# Reshaping a nanobody against General stress protein 26

Here is our target, General stress protein 26 from Roseobacteraceae, possibly just one domain of it: MPDLDLAREAPHKVVFDTLEDTTAGMLWVEDSRQHPQPMTHFVERDAGELWYITDRNSDLVAAVGQGAQARLTVVSTHQDVYLSLLGPIEQVDNPARLEEMWSPMVSAFFEGANADEADALLLRLTLREAALWASPRNPVVFGLRLLRATAGGSSEDLGFHTVLNFTD

And here is our starting binder, a nanobody: QVQLVESGGGLVQAGGSLRLSCAASGISISSFRMAWYRQDPGKQRALVARIKTGGSTYYDDSVKGRFTISRDNAKNTVHLQMNSLKPEDTAVYYCNAGNLNLMKMYWGQGTQVTVSS

Structure prediction before any mutation:
């Protein structure tokens, strides 16, 4: 099924499917002097949240402070979906969630520490708004639609974009 | 493909020195925390030294003052200078690279260090 049709019919599903598939994106805290940086996100689809584990002493945590607005940009694996997401980001004290995200790799990064001993910190990005751009994935389909568009057909077949909102 | 390749191990007399090197390919170490671990037979790997992206270092108490970890981001290499070696420093030493924000971690194949009395 072409991603373009799904993007028109169920854009929220396409957003979350893309986030789960790519696992990482460029995260930027608004009004900070920091450039956007690559971050692996953990998706909580039902809550409309992205979670991050990072070092408590990082510049990212400093920029978030007591809470901030953040943007996340994501390009899908096949470059047929582009996302710009916006929402509040905050530090969260949630030992159960931290343990859930704790893995042998995270433990090794923190030098064998347990979750409660490590300098690990959770960040939560609550999605409020997204801009979505989608195009046909199949290059033959894209090429045929491009030929139709240049011959007087609809350019709607070349892509779709929208801005969507997330509830609480 | 990411590779970490250790070199510089070998046999050395107690009191001597070795310099371990780790050459990375497939990643730029400039965005990675780099570390050296050791493994004794039948035991889990233990952290020996670590250097963060900003240059901040950590050393296990047993090697403080004797070992120095360093990184050369331009050459994509990490080193462990091992001085005043003791027989108890005998182990396989592993290079390790980690980026927590990307949830990525890589290990080298290890290099044997043997210190004879």
């Amino acid at each position: 099924m072409p991603d373009l049709d799904l993007a028109r019919e169920a854009p929220h599903k396409v957003v979350f499917d893309t986030l789960e598939d790519t696992t990482a994106g460029m995260l930027w805290v608004e009004d900070s002097r920091q450039h956007p940086q690559p971050m692996t996100h953990f998706v909580e689809r039902d809550a409309g949240e992205l979670w991050y584990i990072t070092d408590r002493n990082s510049d990212l945590v400093a920029a978030v402070g007591q809470g901030a607005q953040a943007r996340l940009t994501v390009v899908s694996t096949h470059q047929d979906v582009y996302l710009s997401l916006l929402g509040p980001i905050e530090q969260v004290d949630n030992p159960a969630r931290l343990e859930e995200m704790w893995s042998p790799m995270v433990s090794a990064f923190f030098e064998g520490a347990n979750a409660d001993e490590a300098d690990a910190l959770l960040l939560r990005l609550t999605l409020r708004e997204a801009a979505l751009w989608a195009s046909p994935r199949n290059p033959v389909v894209f090429g045929l639609r491009l030929l139709r568009a240049t011959a007087g057909g609809s350019s709607e077949d070349l892509g779709f974009h929208t801005v969507l909102n997330f509830t609480d | 493909q990411v590779q970490l390749v250790e070199s510089g191990g070998g046999l050395v007399q107690a009191g001597g020195s070795l310099r371990l090197s780790c050459a990375a390919s497939g990643i730029s170490i400039s965005s990675f925390r780099m570390a050296w671990y050791r493994q004794d037979p039948g035991k889990q790997r233990a952290l020996v030294a670590r250097i963060k992206t900003g240059g901040s270092t950590y050393y296990d108490d047993s090697v403080k003052g004797r070992f120095t970890i360093s990184r050369d981001n331009a050459k994509n290499t990490v080193h462990l200078q091992m001085n005043s070696l003791k027989p108890e420093d005998t182990a396989v030493y592993y290079c390790n690279a980690g980026n927590l924000n990307l949830m990525k971690m890589y290990w080298g194949q290890g290099t044997q260090v043997t210190v004879s009395s």

Let's look at the site, numbering each chain sequentially rather than by an antibody scheme. The binder's CDR3 loop lies along a target strand, Pro38 to Thr40, and reaches a hydrophobic helical patch around the target's Met105 and Phe109. From CDR2, the binder's Arg50 and Lys52 form salt bridges with the target's Glu111 and Asp55, respectively.

Nothing here comes from measurement: every structure and every effect on binding is predicted. We compare each candidate with the best design so far, which we call the template. Replacements are always in the binder.

## Arg50 to Tyr, Asn101 to Ser

We begin with Arg50, partner of the target's Glu111, and Asn101, which touches target Met39 and hydrogen-bonds to Thr54 and the Thr40 backbone.

The predicted outcome for target engagement is a loss, so the template stays. The pose shifts. Ser101 keeps the asparagine's contacts, but Tyr50 only grazes target Glu117. The missing salt bridge is a plausible cause, though we cannot separate the replacements.

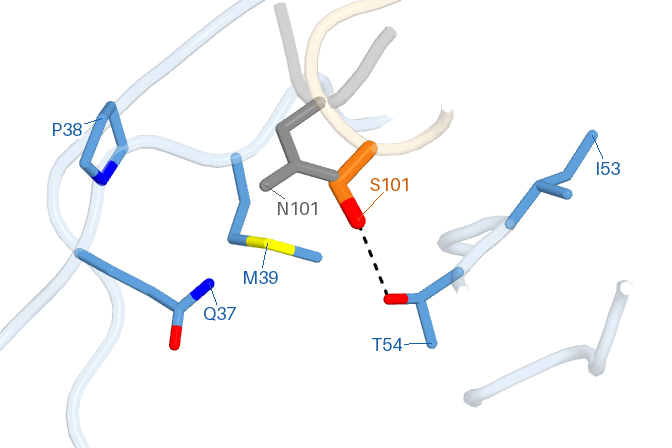
Asn101 to Ser, with the old side chain gray, the new one orange, and target residues including Met39 and Thr54 blue. Each close-up shows one of several predicted models, with close polar atoms joined by dashes; only those that persist from model to model count as bonds in the text.

## Thr57 to Ile, Asn101 to Asp

Thr57, in CDR2, has no lasting target contact. Asn101, against the target strand, trades its amide for a carboxylate.

The computed binding call is a gain, and both replacements enter the template. Asp101 keeps the old contacts and adds a hydrogen bond to target Gln37, while Ile57 makes no steady contact. As the pose shifts, the binder's Lys52 gains a salt bridge to target Asp119, and its Arg50 swaps Glu111 for Asp116. A short hydrogen-bond acceptor probably suits position 101, although isoleucine may help indirectly.

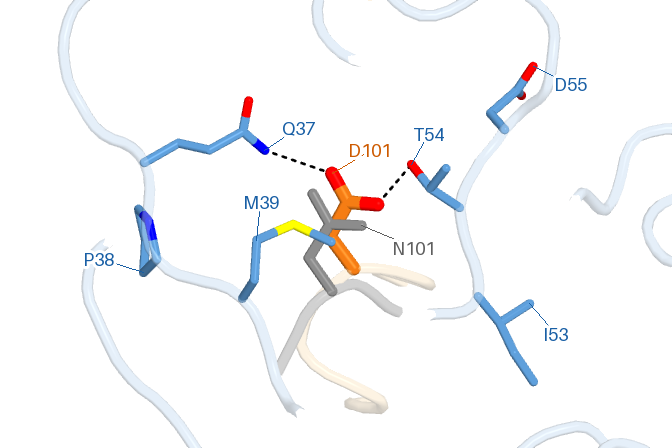
Asn101 to Asp, near target Gln37, Met39 and Thr54.

## Leu102 to Tyr, Met105 to Tyr

Both replacements put rings into CDR3. Leu102 rests on target Pro38 and Met39, with a backbone hydrogen bond to Thr40. The binder's Met105 lies against target Phe109 and Phe110.

This candidate is predicted to perform far worse than the template. Tyr102 loses Met39, but the tyrosines otherwise keep the same partners. Rigid rings may fit less comfortably, yet the contacts hardly explain so large a drop.

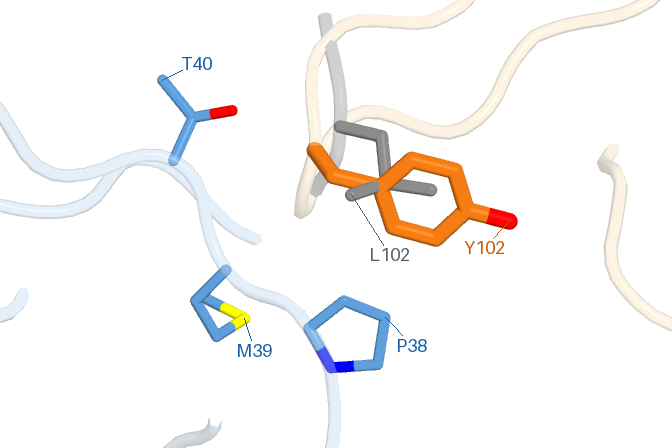
Leu102 to Tyr, beside target Pro38, Met39 and Thr40.

## Asp101 to Phe, Met103 to Ala

Now we give up the Asp101 side chain, with its hydrogen bonds to target Gln37 and Thr54, and shorten Met103, which nestles among target Thr40, Phe42, Met105 and Phe109.

The modelled outcome is a large loss, and the binder cannot be placed reliably. Phenylalanine cannot make those bonds and alanine offers little hydrophobic surface, so either could be responsible.

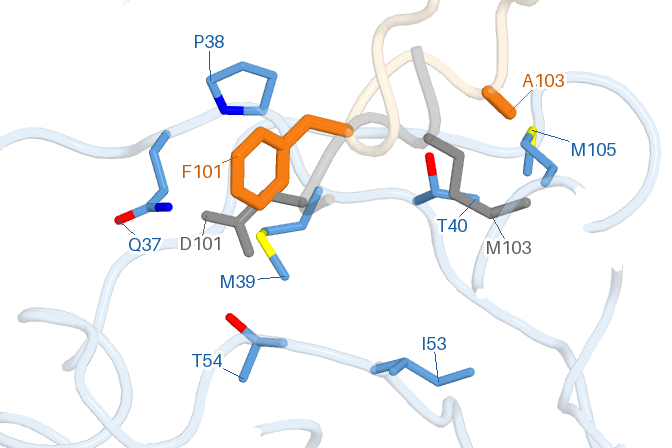
Asp101 to Phe and Met103 to Ala, with target Gln37, Thr40, Thr54 and Met105.

## Arg50 to Lys, Asp101 to Glu

Here both charges are conserved. Arg50 pairs with target Asp116, and Asp101 bonds to target Gln37 and Thr54.

The predicted binding call is a loss. In a shifted pose, Lys50 finds target Glu111, while the binder's Lys52 loses Asp119. Glu101 holds the Thr40 backbone but misses both Gln37 and Thr54. Its extra methylene probably misplaces the carboxylate, so charge alone seems insufficient.

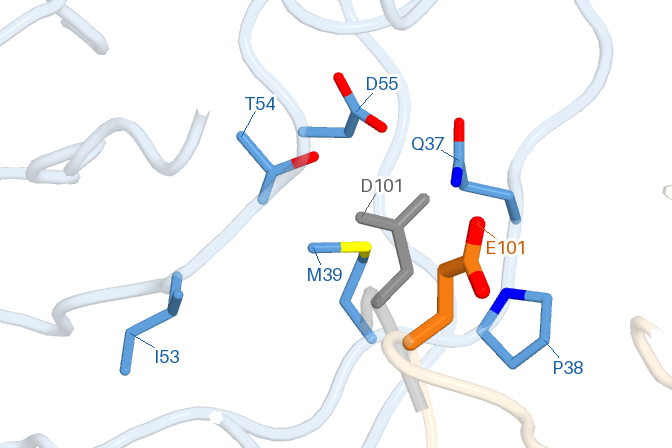
Asp101 to Glu, near target Gln37, Met39 and Thr54.

## Arg50 to Leu, Asn99 to Gly

Next, leucine replaces the arginine paired with target Asp116, and glycine replaces CDR3's Asn99, which just brushes target Phe110.

The candidate fares far worse than the template in the prediction, with no trustworthy placement. Leucine cannot pair with an acid and glycine may loosen the loop, but both explanations are guesses.

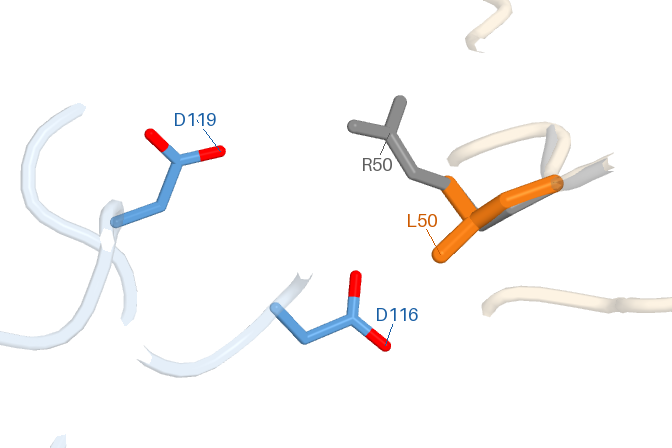
Arg50 to Leu, overlaid on the template's pose, with target Asp116 and Asp119.

## Arg33 to Asn, Arg50 to His

Arg33, in CDR1, and Arg50 both form salt bridges with target Asp116 in this template.

The computed outcome for engagement is a loss. Asn33 only skims target Asp55, and His50 skims Glu117 and Asp119. CDR3 also gives up some packing against the target's Phe109 and Phe110. Shorter, largely neutral side chains probably serve this acidic stretch less well.

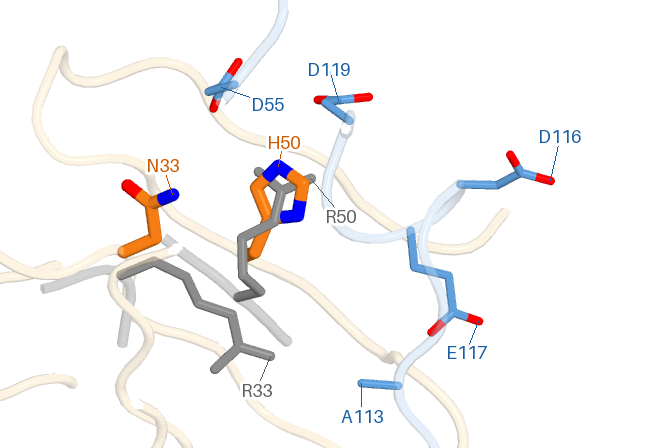
Arg50 to His and Arg33 to Asn, with target Asp55, Asp116, Glu117 and Asp119.

## Ser28 to Thr, Gly98 to Leu

Neither Ser28 in CDR1 nor Gly98 in CDR3 touches the target consistently, and both now grow larger.

The modelled binding call is a gain, and we carry both forward. Thr28 still has no steady partner, and Leu98 lightly meets target Trp102 and Ala118. The pose shifts: the binder's Tyr37 reaches target Ala113, and its Leu100 leaves Ile53 and Phe110 while gaining Asp55. Leu98 may fill space or steady the loop, but its light contacts do not establish that.

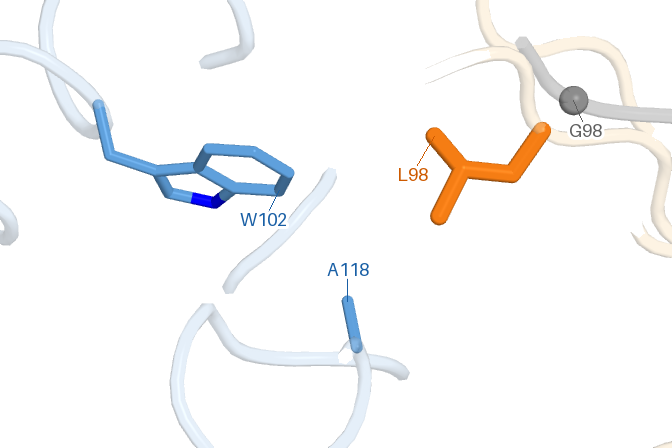
Gly98 to Leu, with target Trp102 and Ala118.

## Lys52 to Ser, Leu100 to Met

Lys52 bridges target Asp55 and Asp119. Leu100 sits among target Thr54, Asp55, Trp102, Ala118 and Ala120.

We get a worse predicted performance than the template's. Met100 occupies much the same pocket, adding Ile53 and Asp119 but losing Ala118. Ser52 merely brushes Asp55. The lysine's lost salt bridges are the likelier cause, even though the binder's Arg50 regains target Asp116.

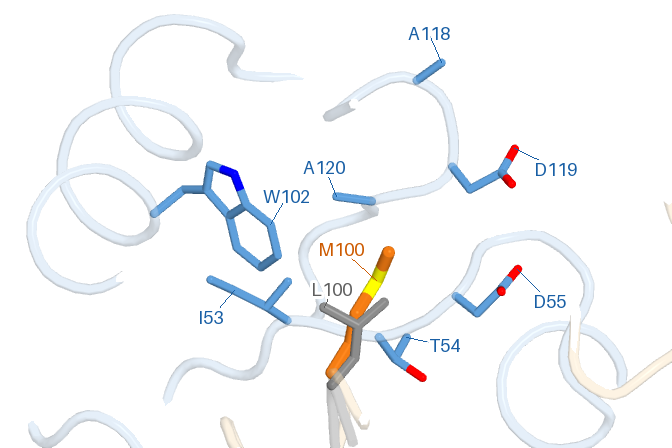
Leu100 to Met, among target Ile53, Thr54, Trp102 and Ala120.

## Asp101 to Arg, Met103 to Tyr

We reverse the charge of Asp101, partner of target Gln37 and Thr54. Tyrosine replaces Met103, now seated against target Thr40, Phe42, Ile53 and Met105.

The outcome for predicted engagement is a heavy loss, and no dependable pose emerges. Both newcomers are bulkier and may crowd the target strand.

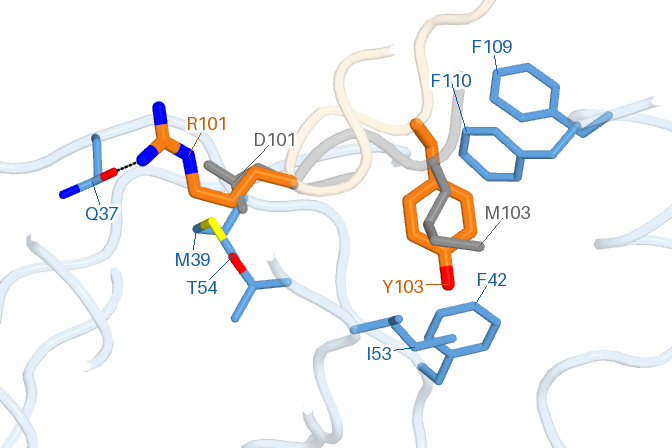
Met103 to Tyr and Asp101 to Arg, with target Gln37, Phe42, Ile53 and Thr54.

## Leu98 to Ala, Lys104 to Leu

Leu98, in light contact with target Trp102 and Ala118, is trimmed back. Lys104, a CDR3 residue without a steady partner, becomes hydrophobic.

The computed binding call is a large loss. Ala98 loses touch with the target, and Leu104 only grazes its Phe109 and Phe110. The binder's Leu100 loses target Asp55 and Trp102, and its Tyr37 loses Ala113. New salt bridges elsewhere do not compensate. This fits a supporting role for Leu98, though the replacement at 104 could also matter.

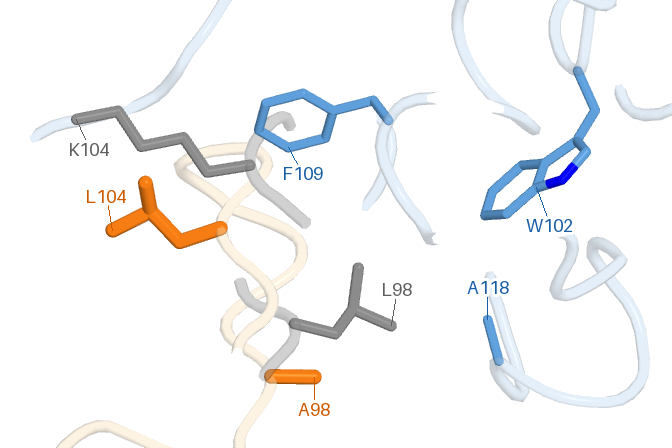
Leu98 to Ala and Lys104 to Leu, with target Trp102, Phe109 and Ala118.

## Arg50 to Asn, Asp101 to Tyr

By now Arg50 has only a glancing contact with target Asp119, whereas Asp101 still bonds to target Gln37 and Thr54.

This candidate is expected to perform far below the template. Asn50 grazes target Glu111. Tyr101 keeps Met39 and the Thr40 backbone but loses Gln37 and Thr54, and the shifted pose pulls the binder's Leu100 from target Asp55 and Trp102. The ring probably fits this polar spot poorly.

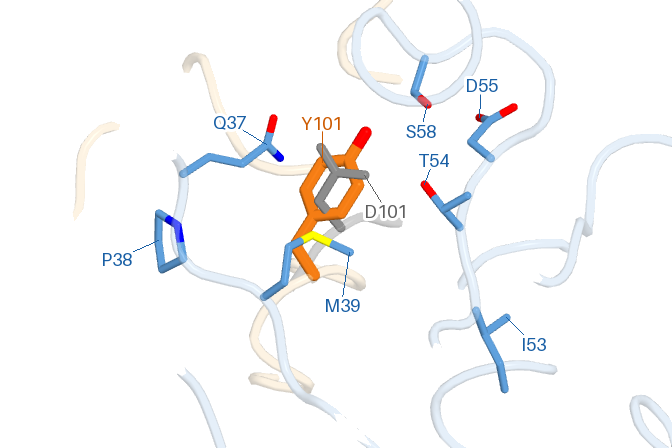
Asp101 to Tyr, near target Gln37, Met39 and Thr54.

## Arg50 to Lys, Lys52 to Arg

These CDR2 residues trade identities. Arg50 brushes target Asp119, and Lys52 pairs with both Asp55 and Asp119.

The predicted outcome is essentially no change, so we keep the template. Both new residues form salt bridges with target Asp119, and Lys50 hydrogen-bonds to the Glu117 backbone, but the bridge to Asp55 goes. Gains and losses may cancel, suggesting that this acidic patch accepts either arrangement of positive charges.

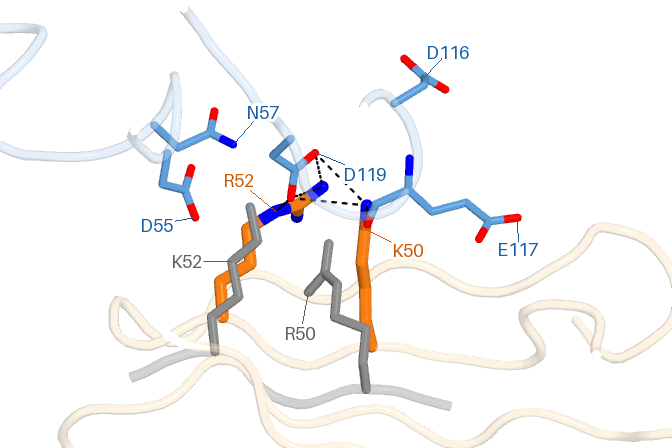
Lys52 to Arg and Arg50 to Lys, with target Asp55, Glu117 and Asp119.

## Asp101 to Val, Met105 to Trp

Valine takes Asp101's place beside target Gln37 and Thr54. Tryptophan replaces the binder's Met105, which now lightly touches target Val106 and Phe109.

The modelled binding call is a steep loss, without a credible pose. Valine is compact but has no side-chain hydrogen bonds to offer, and tryptophan may be too large.

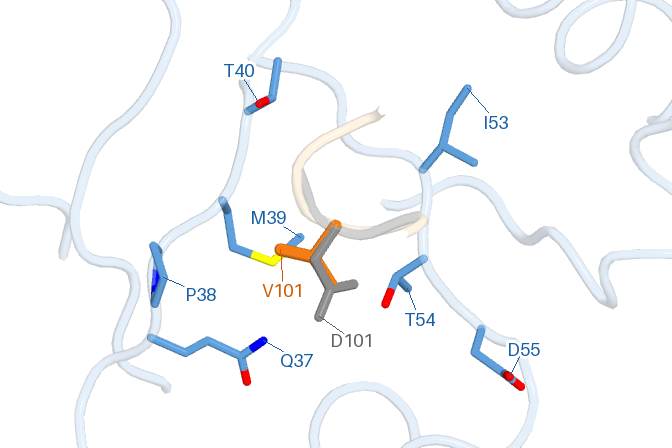
Asp101 to Val, overlaid on the template's pose, with target Gln37, Thr40 and Thr54.

## Leu100 to Asn, Leu102 to Thr

Both leucines become polar: Leu100 in the pocket by target Trp102 and Ala120, and Leu102 on target Pro38 and Met39.

The candidate's computed performance falls far short of the template's, and its placement is uncertain. Losing hydrophobic packing on both sides of Asp101 could plausibly unseat the loop.

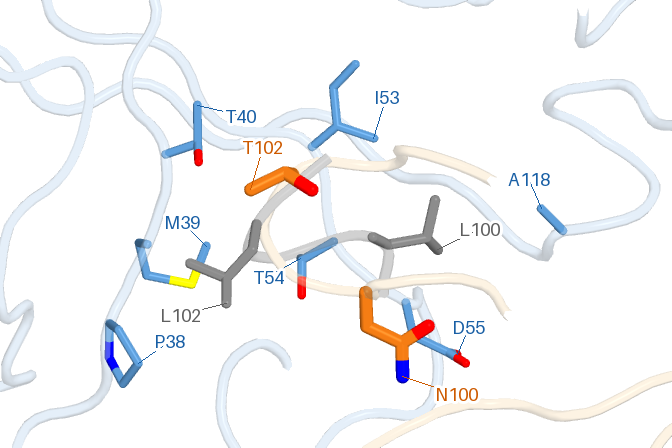
Leu100 to Asn and Leu102 to Thr, overlaid on the template's pose, with target Pro38, Met39, Thr54 and Ala118.

## Arg33 to Ile, Asp101 to Leu

Arg33 now only skims target Glu117 and Ala118, while Asp101 holds target Gln37 and Thr54. Both become hydrophobic.

The predicted outcome is a large loss, again with no reliable pose. Leucine resembles aspartate in shape, which hints that polarity matters at 101, although removing Arg33's charge may contribute.

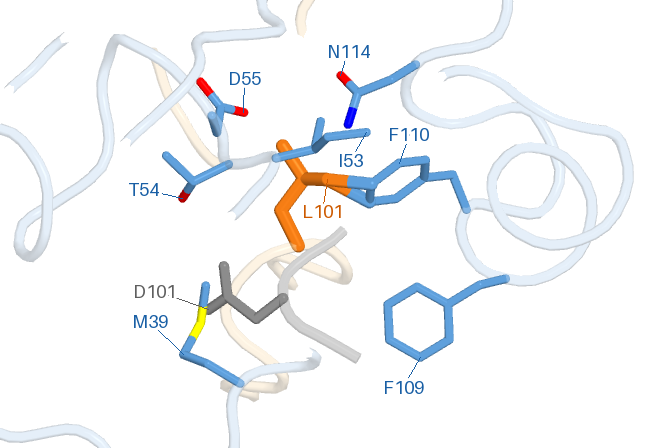
Asp101 to Leu, with target Met39, Ile53, Thr54 and Asp55.

## What this target wants

Our best design carries Ser28 to Thr, Thr57 to Ile, Gly98 to Leu and Asn101 to Asp. It is predicted to bind far better than the start, with moderate confidence in the interface.

Its sequence is: QVQLVESGGGLVQAGGSLRLSCAASGITISSFRMAWYRQDPGKQRALVARIKTGGSIYYDDSVKGRFTISRDNAKNTVHLQMNSLKPEDTAVYYCNALNLDLMKMYWGQGTQVTVSS

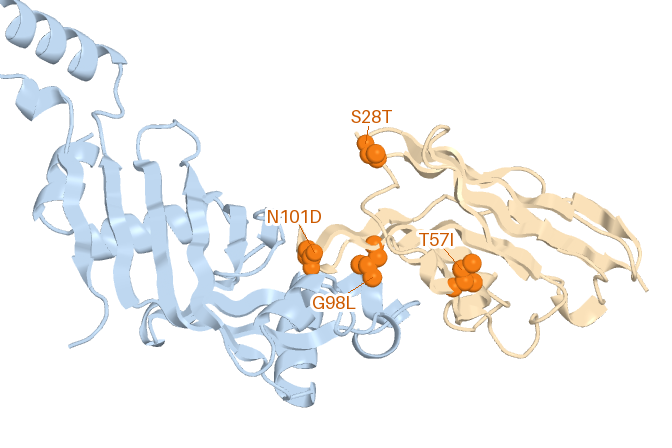
The final complex, with the target pale blue, the binder pale orange and the replaced side chains as orange spheres.

Replacements always came in pairs, so single-position lessons remain inferences. The predictions favor an interface carried by binder positions 100 to 103. At 101, they favor a short acceptor, aspartate, reaching target Gln37 and Thr54 while the backbone pairs with Thr40. Around it they favor nonaromatic hydrophobic side chains: Leu100 by target Trp102 and Ala120, Leu102 on Pro38 and Met39, and Met103 against Phe42 and Ile53, with Leu98 as likely support.

They also favor positive charge at binder positions 50 and 52, facing the acidic patch around target Asp55 and Asp119. The binder's framework adds contacts with target Glu111, Ala113 and Glu117, while its Thr28 and Ile57 have no clear role.

The predictions argue against long or hydrophobic residues at 101, aromatic replacements in CDR3, making Leu100 and Leu102 polar, and removing the positive charges from CDR2.